# A nanobody against a Xanthomonadaceae copper chaperone

A helix-borne leucine lies at the heart of this site on a copper chaperone from Xanthomonadaceae, with a phenylalanine, a glutamate and a lysine nearby. The binder is a 119-residue nanobody. All structures and changes in binding described here come from calculation, not from experiment.

Target sequence: MQLEFTIHAGTTRPDLAAVEGALLEFDPSALIDTDAASGNLRIWANASELELSLLLAKAGYPVPVSRIERMPSVCCGGCSG

Starting nanobody: QVQLQESGGGLVQAGGSLRLSCAASGIDIEYGILAWYRQTPGKQRERIAIINMTGRTSYVDSVKGRFTISRDDAKNTMYLQMNSLIPEDTAVYYCNLESLEDLRYLDFWGRGTQVTVSS

Predicted starting complex, target first:
């Protein structure tokens, strides 16, 4: 199941090609995008936050799990809670 | 000190089975991505099976249906069940752990175990 994540921008700009390469090696259906307004990364992948943190570090863009936000997917009744 | 120790290799007749083990020390495999690779002389090392942190697996076509990767995080060990072995499976088999420590990507390898399949 593919999940959507927002990676909150740090001080270091990512090499998007390297990030995409690491993601696709792990999940061939993965997608990555940059939000121009915030500079955040958006990632759609079949992965956990821990796995994303590992894959981002592999690509040279280390990001702690605390900066990785799992976006709500299709919420039952519109939201959790 | 992180160590990965393969075991369970050896000589087996074609059609037989082996179970390889990879025991990790100095690091918890629970937070890692694990894989088995193999290498024959004169060829590049090939990843044949991978298992992620949630237990999802993937295999190359040449072993799919015959080999099964698994992990036991409580024992800090991963396994490769190898069934219906053929002489082409003869290789040194290596375990691999990819992990993260203090935001550092870490890539660990065992020393390898020989598997020899006789016809």
């Amino acid at each position: 199941m593919q999940l959507e994540f927002t990676i909150h921008a740090g001080t270091t700009r990512p090499d998007l090609a390297a990030v995409e390469g690491a993601l696709l090696e792990f999940d061939p259906s993965a997608l990555i995008d940059t939000d121009a307004a915030s500079g955040n990364l958006r990632i759609w992948a079949n992965a956990s936050e821990l796995e994303l943190s590992l894959l981002l570090a592999k690509a040279g863009y280390p990001v702690p799990v605390s900066r990785i936000e799992r976006m709500p997917s299709v919420c039952c009744g519109g939201c959790s809670g | 000190q992180v160590q990965l120790q393969e075991s369970g290799g050896g000589l087996v007749q074609a059609g037989g089975s082996l179970r390889l083990s990879c025991a990790a020390s100095g690091i918890d495999i629970e937070y890692g991505i694990l894989a088995w690779y193999r290498q024959t002389p004169g060829k590049q090392r090939e990843r044949i099976a991978i298992i992620n942190m949630t237990g999802r697996t993937s295999y190359v076509d040449s072993v799919k249906g015959r080999f099964t990767i698994s992990r036991d995080d409580a024992k800090n060990t991963m396994y490769l069940q190898m069934n219906s072995l053929i002489p082409e499976d003869t290789a040194v088999y290596y375990c691999n752990l990819e992990s993260l420590e203090d935001l550092r990507y870490l890539d660990f390898w065992g020393r390898g175990t020989q598997v020899t399949v006789s016809s």

Numbering runs sequentially along each chain, not by an antibody scheme. At the outset, the target's central Leu54 meets the binder's Ile33 from CDR1 and Leu100 and Tyr105 from CDR3, while CDR2 faces the target's Phe26, Leu50 and Glu51. Every substitution is in the binder. Each mutant is built from and compared with the working design, the best so far.

## Ser58→Asp/Ser99→Gly

Q: What follows from Ser58→Asp in CDR2 together with Ser99→Gly in CDR3?

A: The pair is predicted to boost binding, and both substitutions enter the working design. Binder position 58 has no consistent contact with the target as either residue, and position 99 only grazes the target's Leu54 before and after. The contacts do not explain the gain, and neither substitution can be credited alone.

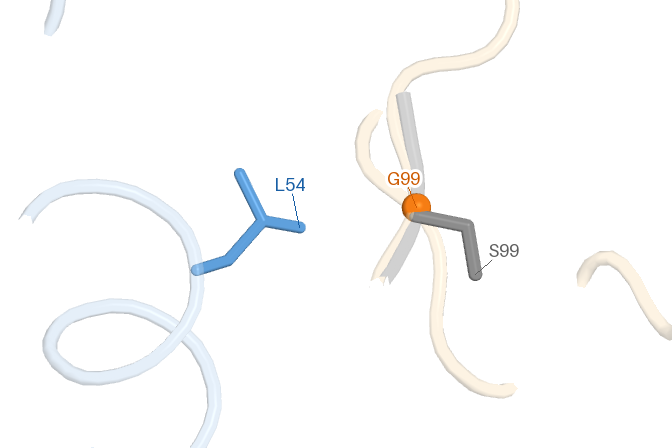
Ser99→Gly beside Leu54, with the old side chain in gray, the new one in orange and target residues in blue. Only one of the repeated predictions is pictured each time, with dashes for its possible hydrogen bonds; some don't hold up in repeat predictions, and the text doesn't count them.

## Gly99→Met

Q: How does the design respond to Gly99→Met?

A: The modelled interface deteriorates, so glycine stays. Methionine, like glycine, only brushes the target's Leu54. Its long side chain may burden the loop while adding no useful packing.

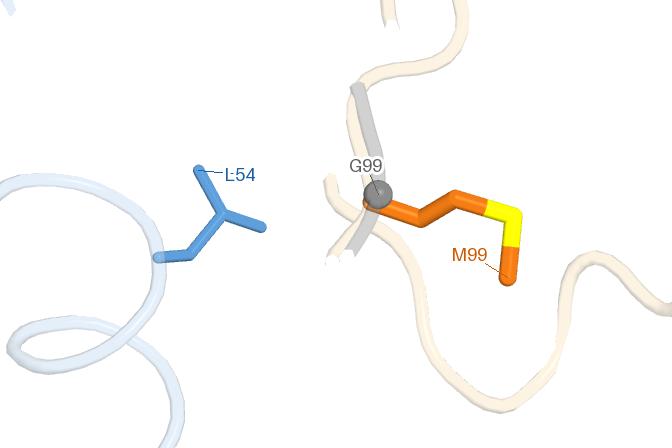
Gly99→Met near the target's Leu54.

## Met53→Lys

Q: What does Met53→Lys do in CDR2?

A: It is predicted to weaken binding greatly and is dropped. Methionine rests against the target's Leu50 and Glu51, with a backbone hydrogen bond to the latter, whereas the mutant cannot be placed reliably. Although lysine could in principle pair with Glu51, a charge probably suits the greasy surface of Leu50 poorly.

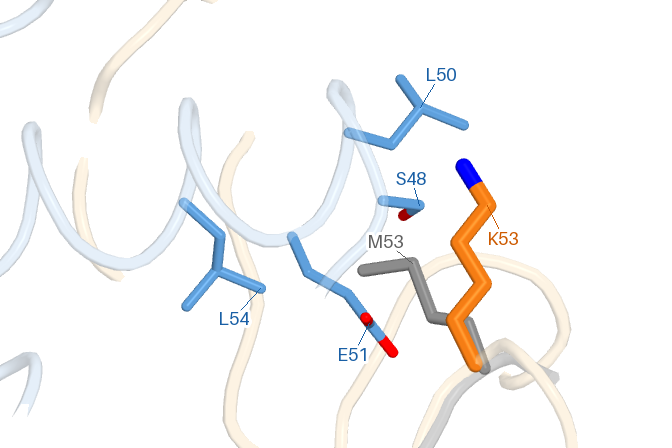
Met53→Lys laid onto the earlier design's pose, with the target's Ser48, Leu50, Glu51 and Leu54.

## Glu98→Gln/Tyr105→Val

Q: How do Glu98→Gln and Tyr105→Val, both in CDR3, fare together?

A: The calculation strongly disfavors them, and neither is kept. The salt bridge from position 98 to the target's Lys58 becomes a neutral hydrogen bond, while valine meets the target's Leu54, Ala57 and Lys58 as tyrosine did. Elsewhere, binder Met53 loses its backbone hydrogen bond to Glu51, and binder Arg47, Ile50 and Asn52 gain contacts with the target's Glu25, Phe26 and Asn46, respectively. The lost charge, the smaller side chain or both could be responsible.

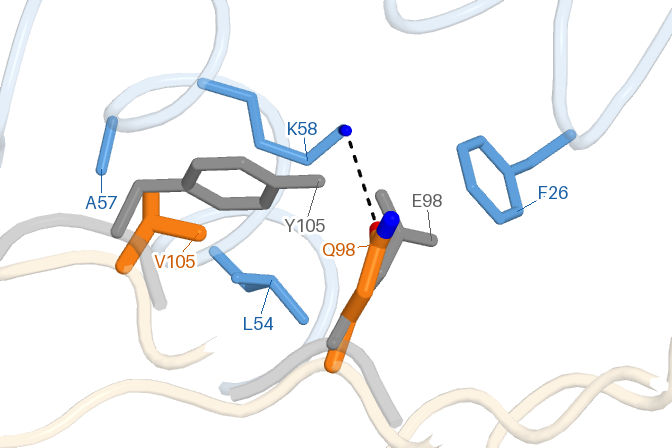
Tyr105→Val and Glu98→Gln with the target's Phe26, Leu54, Ala57 and Lys58.

## Leu100→Ala/Tyr105→Phe

Q: What comes of combining Leu100→Ala with Tyr105→Phe in CDR3?

A: This mutant is expected to be a much weaker binder and is set aside. Leucine lies against the target's Ser53 and Leu54, but alanine only skims Leu54. Phenylalanine retains tyrosine's partners, and binder Glu98 adds packing against the target's Lys58. Lost coverage at position 100 is the likelier cause, though the missing tyrosine hydroxyl may also matter.

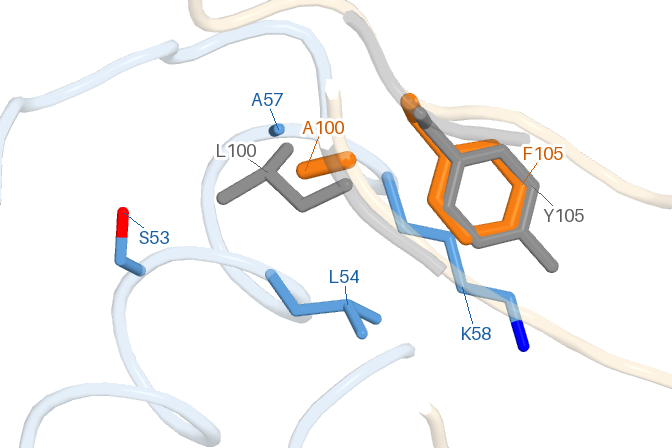
Tyr105→Phe and Leu100→Ala with the target's Ser53, Leu54, Ala57 and Lys58.

## Arg56→Leu/Leu103→Pro

Q: What is the effect of Arg56→Leu in CDR2 with Leu103→Pro in CDR3?

A: The pair is predicted to diminish binding sharply and is discarded. Arg56 leans on the target's Phe26 and Leu103 on its Pro64, but the mutant has no dependable pose. Arginine can lie well against an aromatic ring, and proline restricts a loop's backbone, so either change could be at fault.

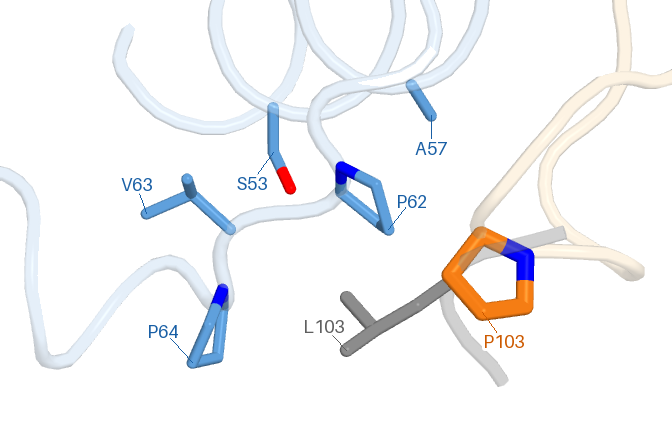
Leu103→Pro laid onto the earlier design's pose, with the target's Ser53, Ala57, Pro62, Val63 and Pro64.

## Glu98→Thr

Q: What happens with Glu98→Thr alone?

A: The modelled interface deteriorates severely, and glutamate stays. In place of a complex with a salt bridge to the target's Lys58, there is only an uncertain pose. Threonine is short and neutral, and the glutamine mutant also fared poorly, which suggests that the negative charge matters here.

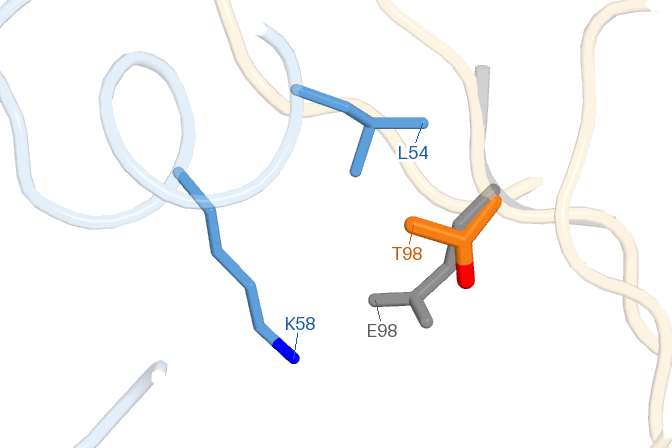
Glu98→Thr laid onto the earlier design's pose, with the target's Leu54 and Lys58.

## Asn52→Ser

Q: How does Asn52→Ser play out in CDR2?

A: It is predicted to strengthen binding and joins the working design. Serine preserves the contact with the target's Phe26 and the hydrogen bond to Glu51, giving up only asparagine's packing against Glu51. A compact hydroxyl may supply that bond with less crowding.

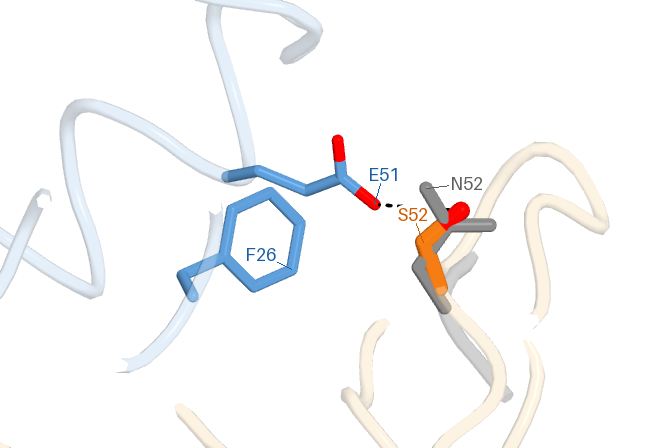
Asn52→Ser with the target's Phe26 and Glu51.

## Ile50→Phe/Leu103→Val

Q: What do Ile50→Phe in CDR2 and Leu103→Val in CDR3 do together?

A: Predicted binding is essentially unchanged, and neither is adopted. Phenylalanine settles against the target's Phe26, which isoleucine only grazed, and valine extends the Pro64 contact to the target's Pro62 and Val63. Meanwhile, binder Ile33 loses touch with the target's Glu51, and binder Arg56 with its Asn46. Gains and losses may cancel.

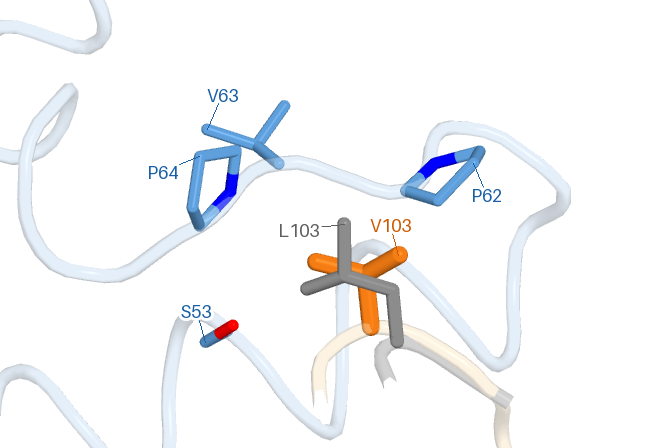
Leu103→Val with the target's Ser53, Pro62, Val63 and Pro64.

## Tyr31→Phe/Ser52→Leu

Q: Where does Tyr31→Phe in CDR1 with Ser52→Leu in CDR2 lead?

A: The pair is heavily disfavored by the calculation and is not retained. Position 31 only brushes the target's Leu50 and Leu54 either way. Leu52 touches the target's Glu51 but loses serine's hydrogen bond and its Phe26 contact. Binder Arg56 parts from Phe26 and Asn46, and Ile33 from Glu51, while binder Arg47, Ile50 and Met53 gain contacts with Glu25, Phe26 and Leu54, respectively. A bulky, nonpolar residue at 52 plausibly unsettles this patch, although it is not tested alone.

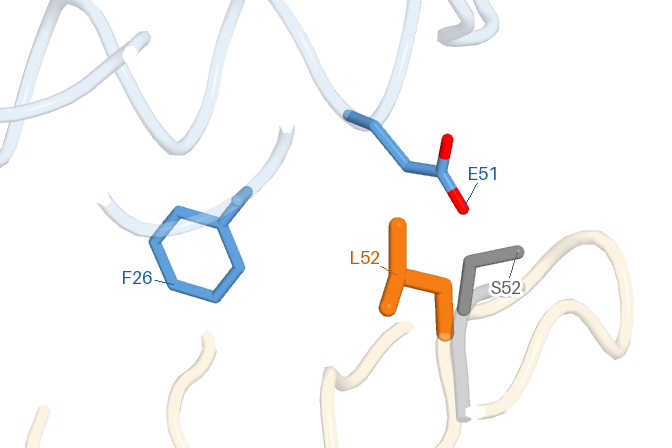
Ser52→Leu with the target's Phe26 and Glu51.

## Ile33→Val

Q: What difference does Ile33→Val make in CDR1?

A: The mutant is expected to be a weaker binder, so isoleucine remains. Isoleucine spans the target's Phe26, Glu51 and Leu54, while valine reaches only Phe26. One carbon fewer apparently leaves this hydrophobic spot underfilled.

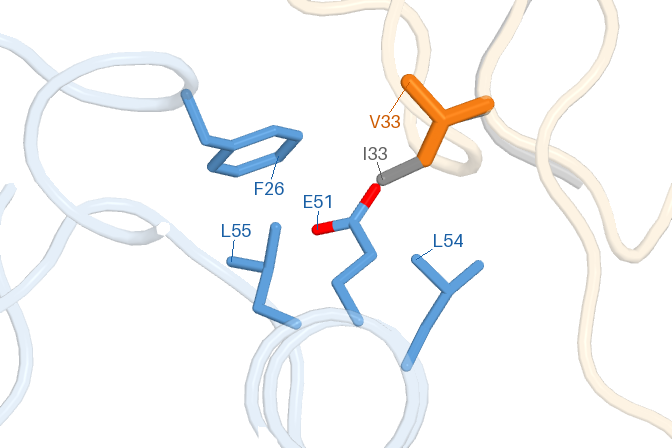
Ile33→Val with the target's Phe26, Glu51, Leu54 and Leu55.

## Tyr105→Asn

Q: How does the design take Tyr105→Asn?

A: A large drop in binding is predicted, and tyrosine is kept. Its ring covers the target's Leu54, Ala57 and Lys58, whereas the asparagine mutant yields no trustworthy complex. A short, polar amide probably cannot replace that broad surface.

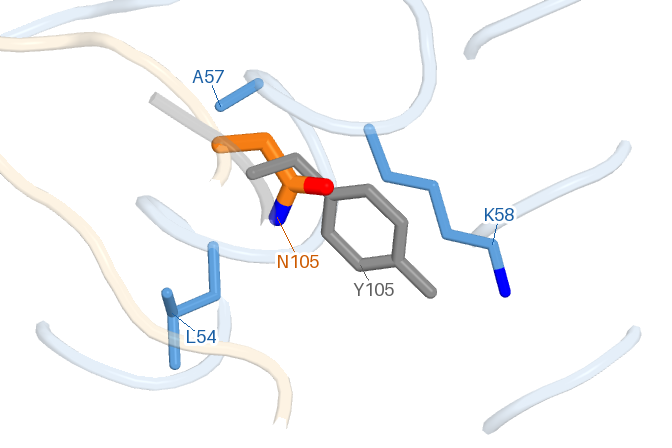
Tyr105→Asn with the target's Leu54, Ala57 and Lys58.

## Ile33→Asp/Tyr105→Asp

Q: What results from Ile33→Asp together with Tyr105→Asp?

A: The modelled interface deteriorates drastically, and both are dropped. The original side chains each lie against the target's Leu54, and without them the nanobody's placement is uncertain. Burying carboxylates on this largely nonpolar surface is likely costly, even with the target's Lys58 near position 105.

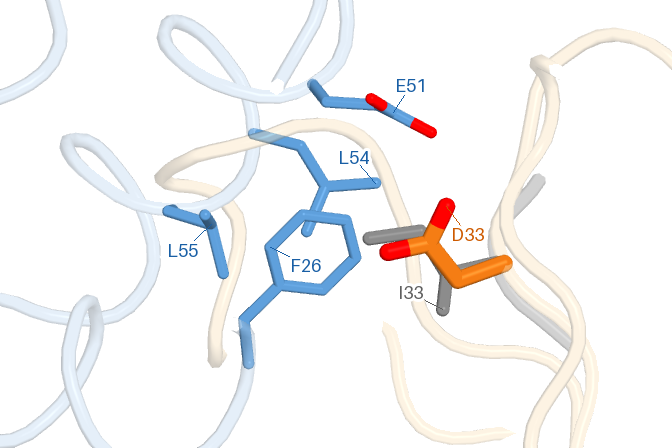
Ile33→Asp laid onto the earlier design's pose, with the target's Phe26, Glu51, Leu54 and Leu55.

## Gly99→Thr

Q: What does Gly99→Thr do in CDR3?

A: The calculation is about neutral, and glycine stays. Threonine also just grazes the target's Leu54, while binder Ile33 loses its contact with the target's Glu51. Position 99 seems to accept a modest side chain more readily than methionine's long one.

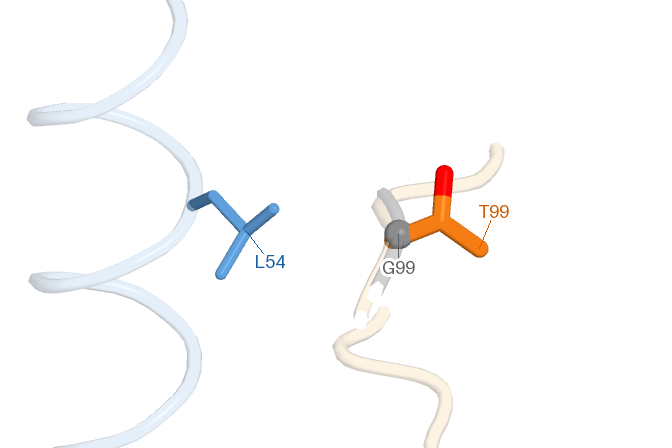
Gly99→Thr near the target's Leu54.

## Ile33→Asp

Q: What is the effect of Ile33→Asp by itself?

A: It is predicted to diminish binding greatly and is discarded. Isoleucine's contacts with the target's Phe26, Glu51 and Leu54 give way to an unreliable pose, even with binder Tyr105 intact. Aspartate likely both underfills the space, as valine seems to, and repels Glu51.

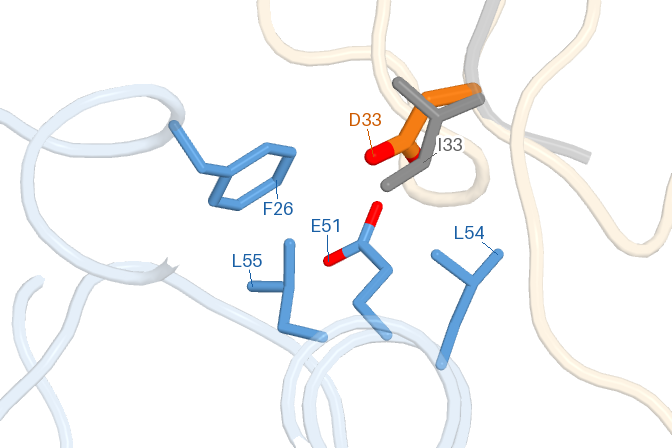
Ile33→Asp alone, laid onto the earlier design's pose, with the target's Phe26, Glu51, Leu54 and Leu55.

## Leu103→Met

Q: How does Leu103→Met fare in CDR3?

A: Predicted binding holds about level, and leucine remains. Methionine adds the target's Pro62 and Val63 to the existing Pro64 contact. Touching more of this loop brings no evident benefit, as in the valine-containing mutant.

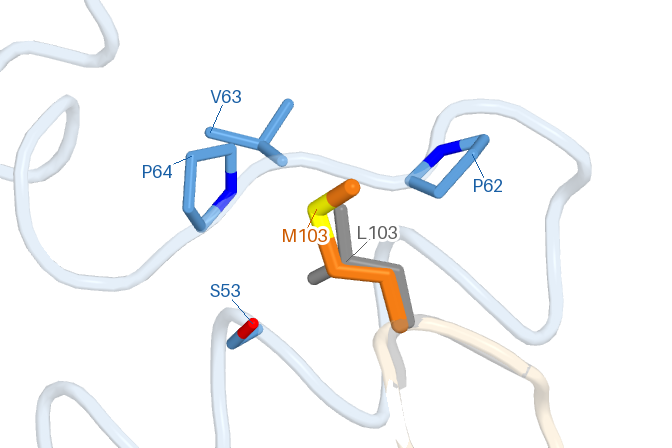
Leu103→Met with the target's Ser53, Pro62, Val63 and Pro64.

## The resulting design

The best design overall carries Asn52→Ser/Ser58→Asp/Ser99→Gly. It is expected to be a far stronger binder than the starting nanobody, and its interface is modelled with confidence.

Final sequence: QVQLQESGGGLVQAGGSLRLSCAASGIDIEYGILAWYRQTPGKQRERIAIISMTGRTDYVDSVKGRFTISRDDAKNTMYLQMNSLIPEDTAVYYCNLEGLEDLRYLDFWGRGTQVTVSS

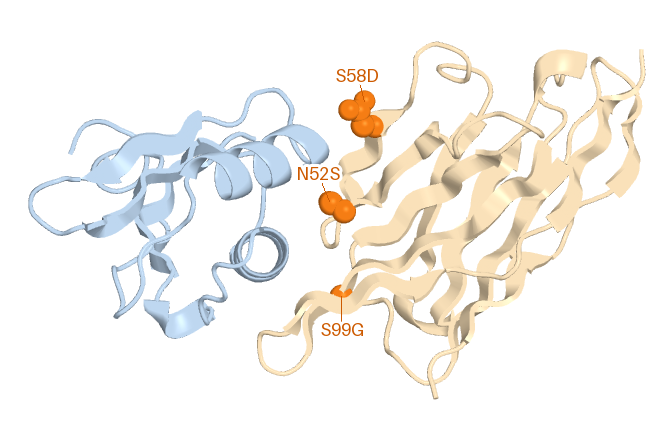
The whole final complex, with the target in pale blue, the binder in pale orange and side chains that differ from the start as orange spheres.

## What this target wants from a binder

The predictions favor generous nonpolar coverage of the target's Leu54. Binder Ile33 bridges it to Phe26, and Tyr105 extends over Ala57 and Lys58. Leu100 probably contributes too, though it is changed only in a pair. Binder Met53 supplies an uncharged side chain against the target's Leu50.

Around this core, they favor glutamate at binder position 98 to pair with the target's Lys58, and a small hydrogen-bond donor at 52, serine, facing Glu51. Binder Arg56 and framework Arg47 hydrogen bond to the backbone of the target's Phe26 and Glu25, respectively, though their individual worth is untested. Asp58 and Gly99 in the binder are favored as a pair, and position 103 accepts leucine or methionine.

The calculations argue against shrinking or charging Ile33, a small polar residue at 105, lysine at 53, removing the charge at 98 and a long side chain at 99. Bulk at 52 and proline at 103 are suspect, on the evidence of paired substitutions only.